# An antibody Fv against a DUF5615 domain protein

Our target is a DUF5615 domain-containing protein from Halobacteriales.

Target sequence: MSYRVLCDESIELATTNYLQKLGHDVVRVAEVSELNEGDPDERLARYSRKTNRLVSTRDDDFLTEISPTETAGVLAQRDQSLSAREVGDIVDEMSTYLPQNELTLEYVTDQWLS

Starting Fv, with the heavy and light chains each numbered sequentially: VH: QVQLVQSGAEVKKPGSSVKVSCKASGGSLSISVISWVRQAPGQGLEWMGWIIAKYGKTNYAQKFQGRVIITADESSNTAYMELNSLKSEDTAVYYCAKDGRFYYDGGRSTSSRAFDIWGQGTMVTVSS VL: DIVLTQTPLSLPVSLGDQASISCRSSQSLLDSNGNTYLHWYLQKPGQSPKLLIYKVSNRASGVPDRFSGSGSGTDFTLKISRVEAEDLGVYFCSQSVTPDEVTFGAGTKLELK

Every structure here is computed, and so is every verdict on whether a mutation helps, harms or maintains binding; nothing is measured.

## Heavy CDR3 and its surroundings

We begin with heavy R113S, and the mutant is predicted to bind worse. In the parent, this CDR3 arginine only grazes target T96 and Y97. With serine, the model cannot place the antibody reliably. Such faint contacts hardly explain the loss, though the long side chain may support the loop. We keep the parent.

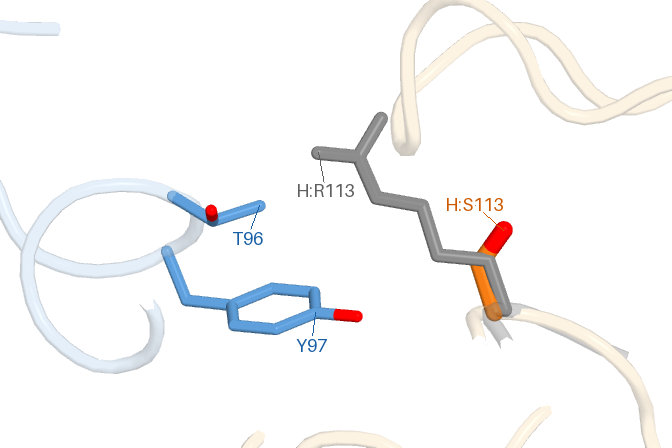
Heavy R113S, overlaid on the parent's pose near target T96 and Y97, with the old side chain in gray, the new one in orange and target residues in blue. These views use one predicted model apiece and draw its polar contacts as dashes; the discussion ignores those that don't recur across predictions.

With heavy R108E, the modelled interface improves. The arginine's salt bridges to target D89 and D92 go, and the glutamate merely brushes target R85. But look along CDR3: heavy F102 now rests against target D89 and E93 and forms a backbone hydrogen bond with target L113. Removing the arginine may let the loop settle differently. This mutant becomes the parent.

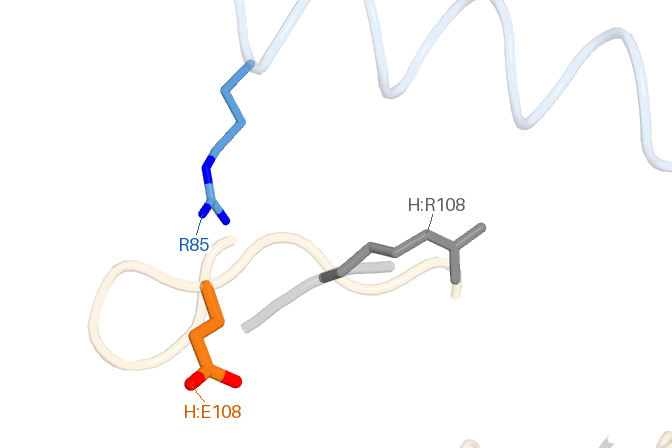
Heavy R108E near target R85, with the old binder overlaid on the new pose.

Now take heavy V33I together with heavy R101P. This mutant is expected to be a much weaker binder. In the parent, heavy V33 touches target Y97, while heavy R101 pairs with target E93, lies along W112, L113 and S114, and hydrogen-bonds to the W112 backbone. The mutant has no dependable binding geometry. Proline removes the charge and constrains the loop, but the larger isoleucine could also be responsible. Neither stays.

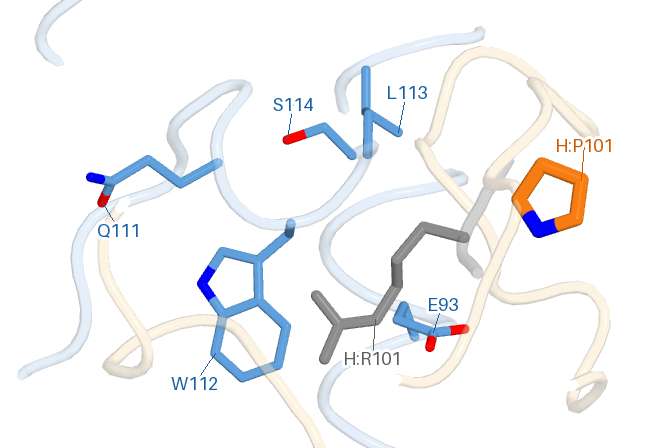
Heavy R101P, overlaid on the parent's pose near target E93, Q111, W112, L113 and S114.

Heavy F102Y with heavy S111V is predicted to bind far worse. The parent's phenylalanine sits against target D89, E93 and L113, and its serine hydrogen-bonds to target E93. One mutation adds a hydroxyl to a close-fitting ring, and the other removes a hydroxyl that has a partner. With the mutant's placement uncertain, we cannot separate the two, and we drop both.

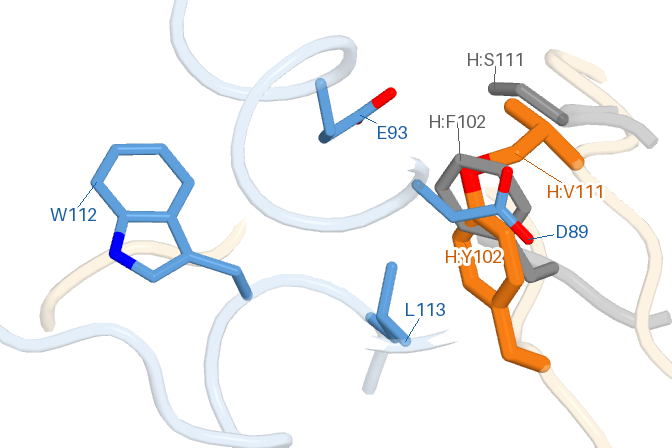
Heavy F102Y and S111V beside target D89, E93, W112 and L113.

## Heavy CDR2 and the base of CDR3

Combine heavy K57I with heavy D99R, and we expect a stronger binder. Position 57, in CDR2, trades a salt bridge to target E102 for nonpolar contact with target L98 and E102. At the base of CDR3, arginine keeps the aspartate's hydrogen bond to target Y97 and also leans against that residue, although heavy Y104 loses a hydrogen bond to target D89. Closer packing and a positive charge near an acidic surface could each help. We carry the pair forward as the new parent.

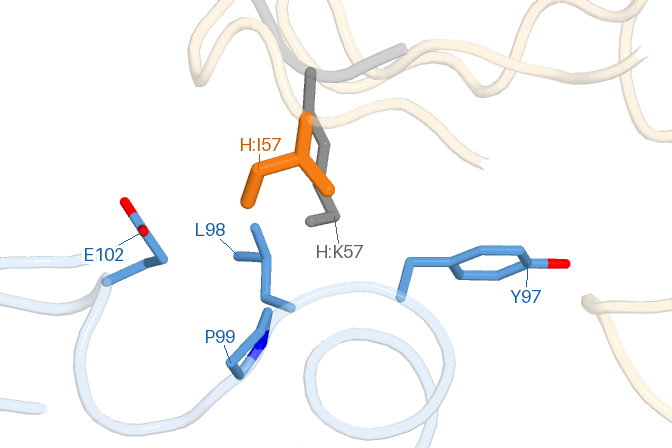
Heavy K57I beside target Y97, L98, P99 and E102.

Heavy I57P plus heavy R101F leaves predicted binding about the same. Proline gives up the contacts with target L98 and E102. Phenylalanine 101 replaces an arginine that now lies only against target S114, and takes over the surface of target D89, E93 and L113 that heavy F102 vacates. Meanwhile heavy Y55 reaches target L103, and heavy R99 hydrogen-bonds to the target S114 backbone. Gains and losses seem to cancel, so the parent stays.

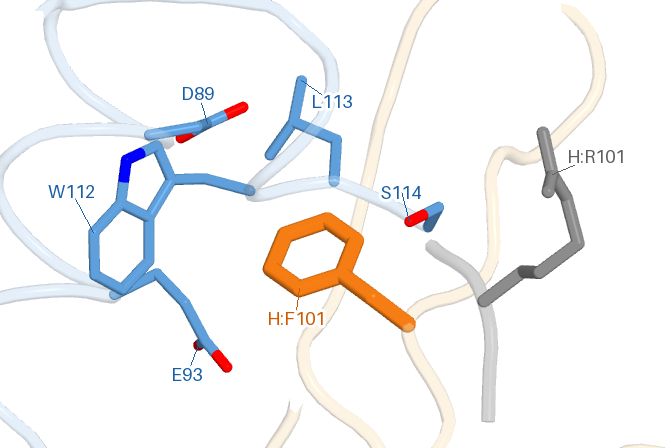
Heavy R101F beside target D89, E93, W112, L113 and S114.

When we pair heavy I57E with heavy R99L, the modelled interface deteriorates sharply. No trustworthy pose emerges, so we reason from the parent. Glutamate would bring a negative charge next to target E102, and leucine cannot make the arginine's side-chain hydrogen bond to target Y97. Either could be costly, and we keep neither.

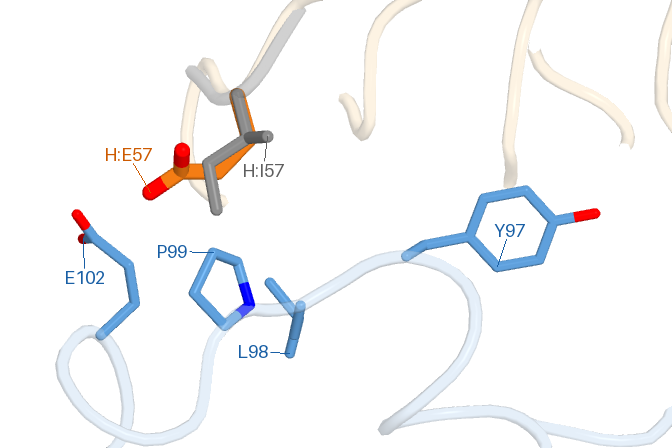
Heavy I57E, overlaid on the parent's pose near target Y97, L98, P99 and E102.

Heavy Y55F, in CDR2, is expected to be a weaker binder. The ring still meets target L98 and adds contact with target W112, while heavy R99 comes up against target E93. What disappears is the hydrogen bond to target E106. Since only a hydroxyl is removed, that bond is the likely reason to prefer tyrosine, which we retain.

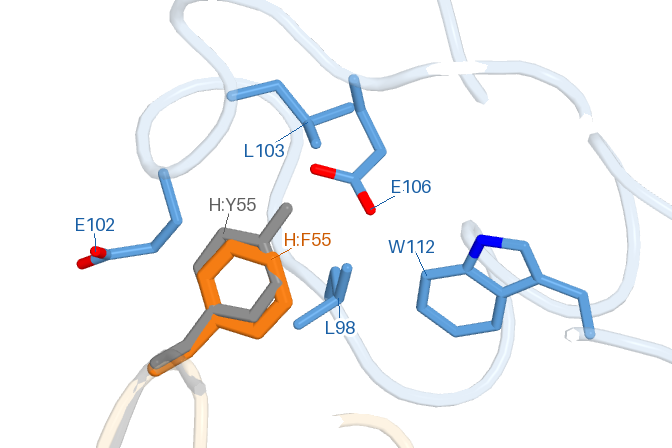
Heavy Y55F beside target L98, E102, L103, E106 and W112.

## Heavy CDR1 and the span of CDR3

The mutant with heavy I31L and heavy Y104R is predicted to bind worse. In CDR1, leucine touches target Q111 and W112 just as isoleucine does. In CDR3, a tyrosine that skims target E86 and L113 becomes an arginine that skims target R85. Like charges may be unwelcome there, but the contacts offer no clear explanation. The parent stands.

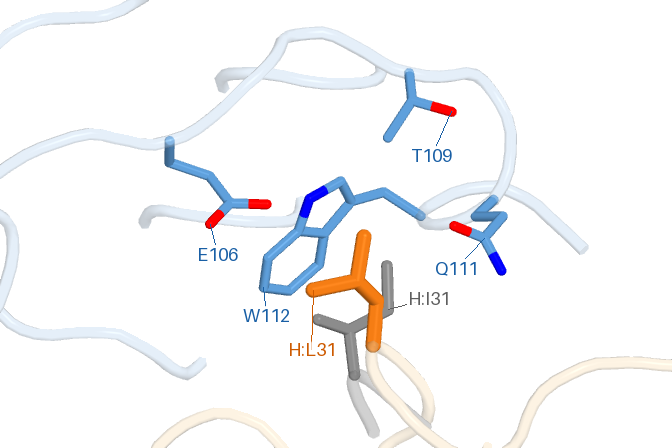
Heavy I31L beside target E106, T109, Q111 and W112.

For heavy I34V with heavy S109R, the prediction is better binding. Position 34 stays off the target with either side chain. At 109, serine's hydrogen bond to target D89 gives way to an arginine that lies against target D110 and forms a salt bridge with it, while its backbone hydrogen-bonds to target E86.

The antibody also repositions. Heavy R99 stops leaning on target Y97 and hydrogen-bonds to the backbone of target W112 and S114. Heavy Y55 settles against target E106, and heavy F102 lets go of target D89 and E93. The new charge pair is an attractive explanation, but the valine may contribute indirectly. Both enter the parent.

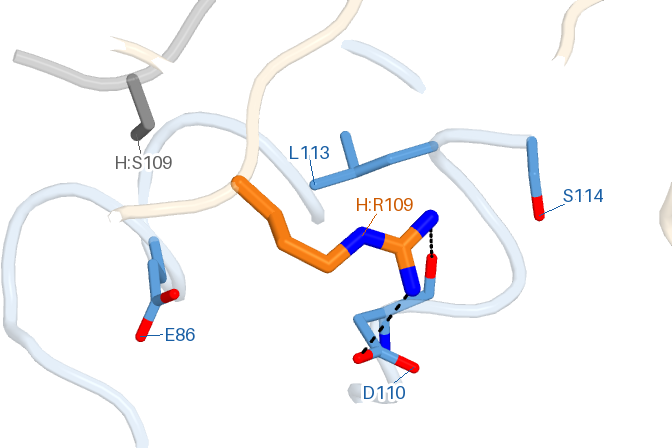
Heavy S109R near target E86, D110, L113 and S114, with the old binder overlaid on the new pose.

Heavy R99W and heavy T110H together give what is expected to be a weaker binder. Tryptophan contacts and hydrogen-bonds to target Y97, but forfeits the arginine's salt bridge to target E93 and its backbone partners, target W112 and S114. Histidine loses the threonine's faint contacts with target D89 and L113.

As the antibody moves, heavy R101 gains contact with target Q111 and W112, and heavy F102 with target D89, but heavy E108 leaves target S83, R85 and E86. The lost polar network probably outweighs those gains. We stay with the parent.

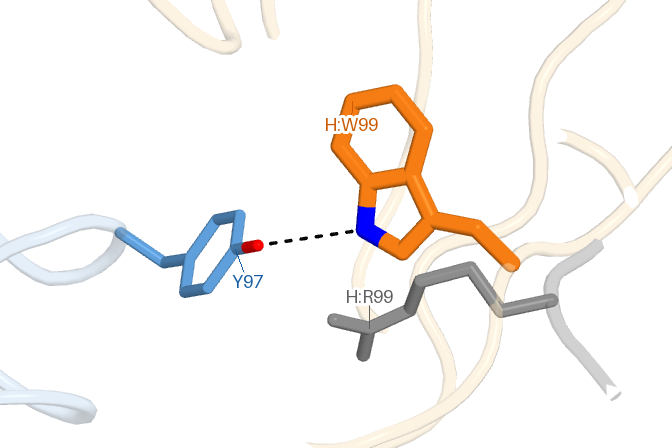
Heavy R99W near target Y97, with the old binder overlaid on the new pose.

## Light CDR1 and the heavy loops

Over on the light chain, N33K is predicted to bind much worse. Locally, you would not guess it: lysine keeps the asparagine's contact with target L22, hydrogen-bonds to that residue's backbone and forms a salt bridge with target D92.

Across the interface, heavy I52, Y55 and R99 pick up contacts with target L98, L103 and Y97, respectively. But heavy R99 loses its hold on target S114, and heavy Y55 no longer rests against target E106. The lysine may disturb the heavy chain's fit, though the contacts do not account for so large a drop. Asparagine stays.

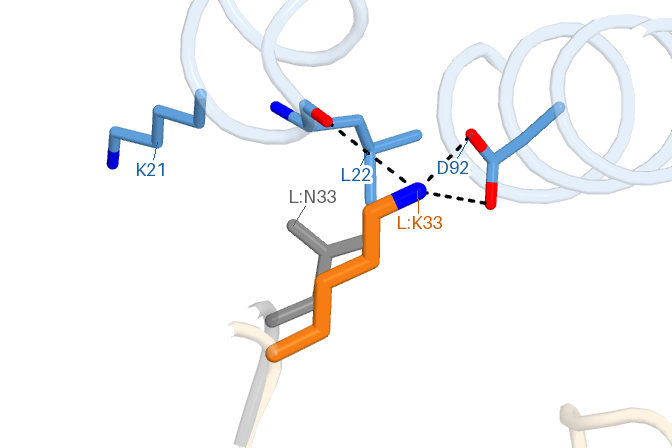
Light N33K beside target K21, L22 and D92.

Back in heavy CDR3, Y104W makes little difference to predicted binding. In this parent, the tyrosine lies against target R85 and D89 and hydrogen-bonds to both. Tryptophan only grazes target E86, and heavy E108 ends up near that same acid. The tyrosine's bonds therefore appear dispensable, but we have no gain to carry forward.

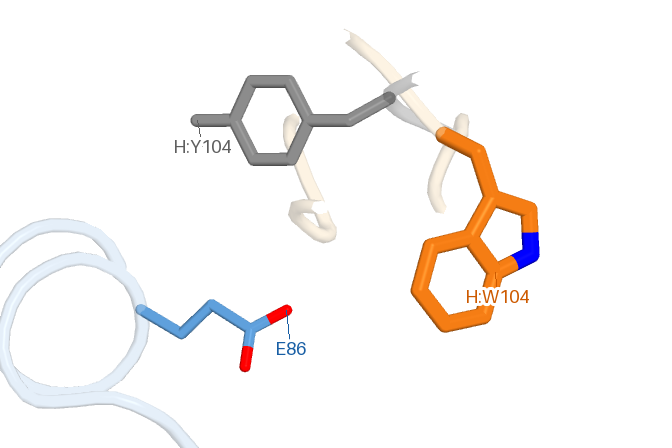
Heavy Y104W near target E86, with the old binder overlaid on the new pose.

With heavy S28T and heavy D105Y, the modelled interface holds level. Neither position, in CDR1 or CDR3, engages the target consistently before or after, which probably explains the tolerance. Heavy R109 gains a hydrogen bond to target S81, to no evident benefit. The parent is unchanged.

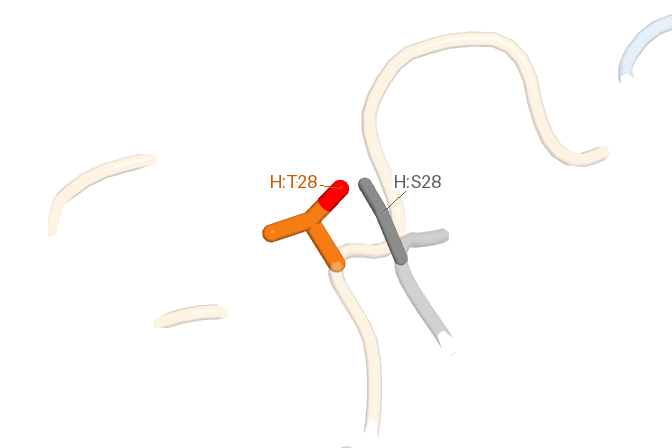
Heavy S28T, with no target residue close enough to be drawn.

Put heavy R99Y together with heavy G100P, and the modelled interface deteriorates badly. Tyrosine rests against target Y97, abandoning the arginine's bonds to target E93, W112 and S114. Proline replaces a flexible glycine that skims target L113 and S114, and itself brushes only S114.

The antibody sits differently, with heavy R101 against target W112 and heavy F102 against target D89 and I90, while heavy E108 again detaches from target S83, R85 and E86. This resembles the tryptophan mutant at 99, and a stiffer backbone may add to the cost. We discard both mutations.

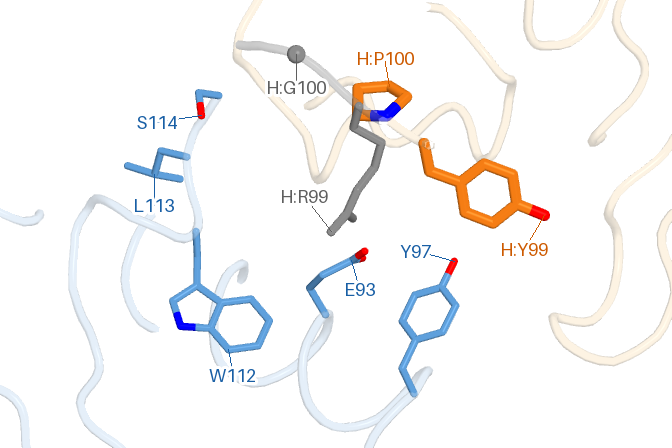
Heavy R99Y and G100P beside target E93, Y97, W112, L113 and S114.

Heavy E108W is predicted to bind about as well as the parent. By now the glutamate hydrogen-bonds to target S83, forms a salt bridge with target R85 and lies against R85 and E86. Tryptophan covers the same residues without those polar bonds, and light N33 slips off target L22. So the earlier gain at 108 may owe more to losing arginine than to acquiring a negative charge. We keep glutamate.

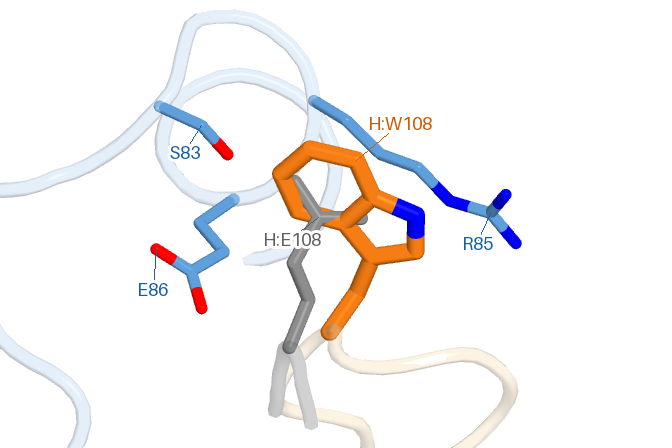
Heavy E108W beside target S83, R85 and E86.

## The interface as a whole

Our best design carries heavy I34V, K57I, D99R, R108E and S109R. It is predicted to bind far better than the starting Fv, with a confidently modelled interface.

Its sequence is: VH: QVQLVQSGAEVKKPGSSVKVSCKASGGSLSISVVSWVRQAPGQGLEWMGWIIAKYGITNYAQKFQGRVIITADESSNTAYMELNSLKSEDTAVYYCAKRGRFYYDGGERTSSRAFDIWGQGTMVTVSS VL: DIVLTQTPLSLPVSLGDQASISCRSSQSLLDSNGNTYLHWYLQKPGQSPKLLIYKVSNRASGVPDRFSGSGSGTDFTLKISRVEAEDLGVYFCSQSVTPDEVTFGAGTKLELK

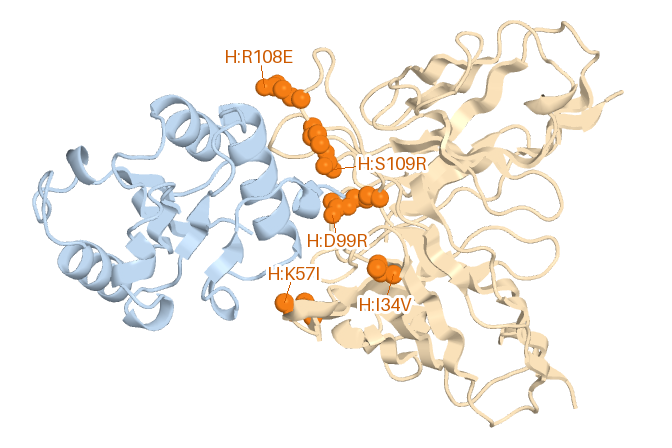
The whole final complex, with the target in pale blue, the binder in pale orange and side chains that differ from the start as orange spheres.

So what does this target want? The predictions favor nonpolar and aromatic cover around target Y97, supplied by heavy V33, W50 and I52 and light P99, with heavy I31 against target Q111 and W112. Beside that patch, heavy K54 pairs with target E106, and heavy 55 needs its tyrosine hydroxyl for the same acid. Isoleucine suits heavy 57, next to target E102.

In heavy CDR3, the predictions favor well-placed positive charge: R99 and R113 at target E93, and R109 at target D110. Heavy R99 also holds the backbone of target W112 and S114, and every mutant that replaces this arginine is predicted to bind worse, although each carries a second mutation. Near target R85, heavy 108 accepts glutamate or tryptophan, and heavy 104 tyrosine or tryptophan.

The clearest things to avoid are serine at heavy 113, phenylalanine at heavy 55, arginine at heavy 108 and lysine at light 33. Glutamate at heavy 57 and proline at heavy 100 or 101 are suspect, but appear only in double mutants. Even on this acidic target, the predictions favor a new salt bridge only when the rest of the interface still fits around it.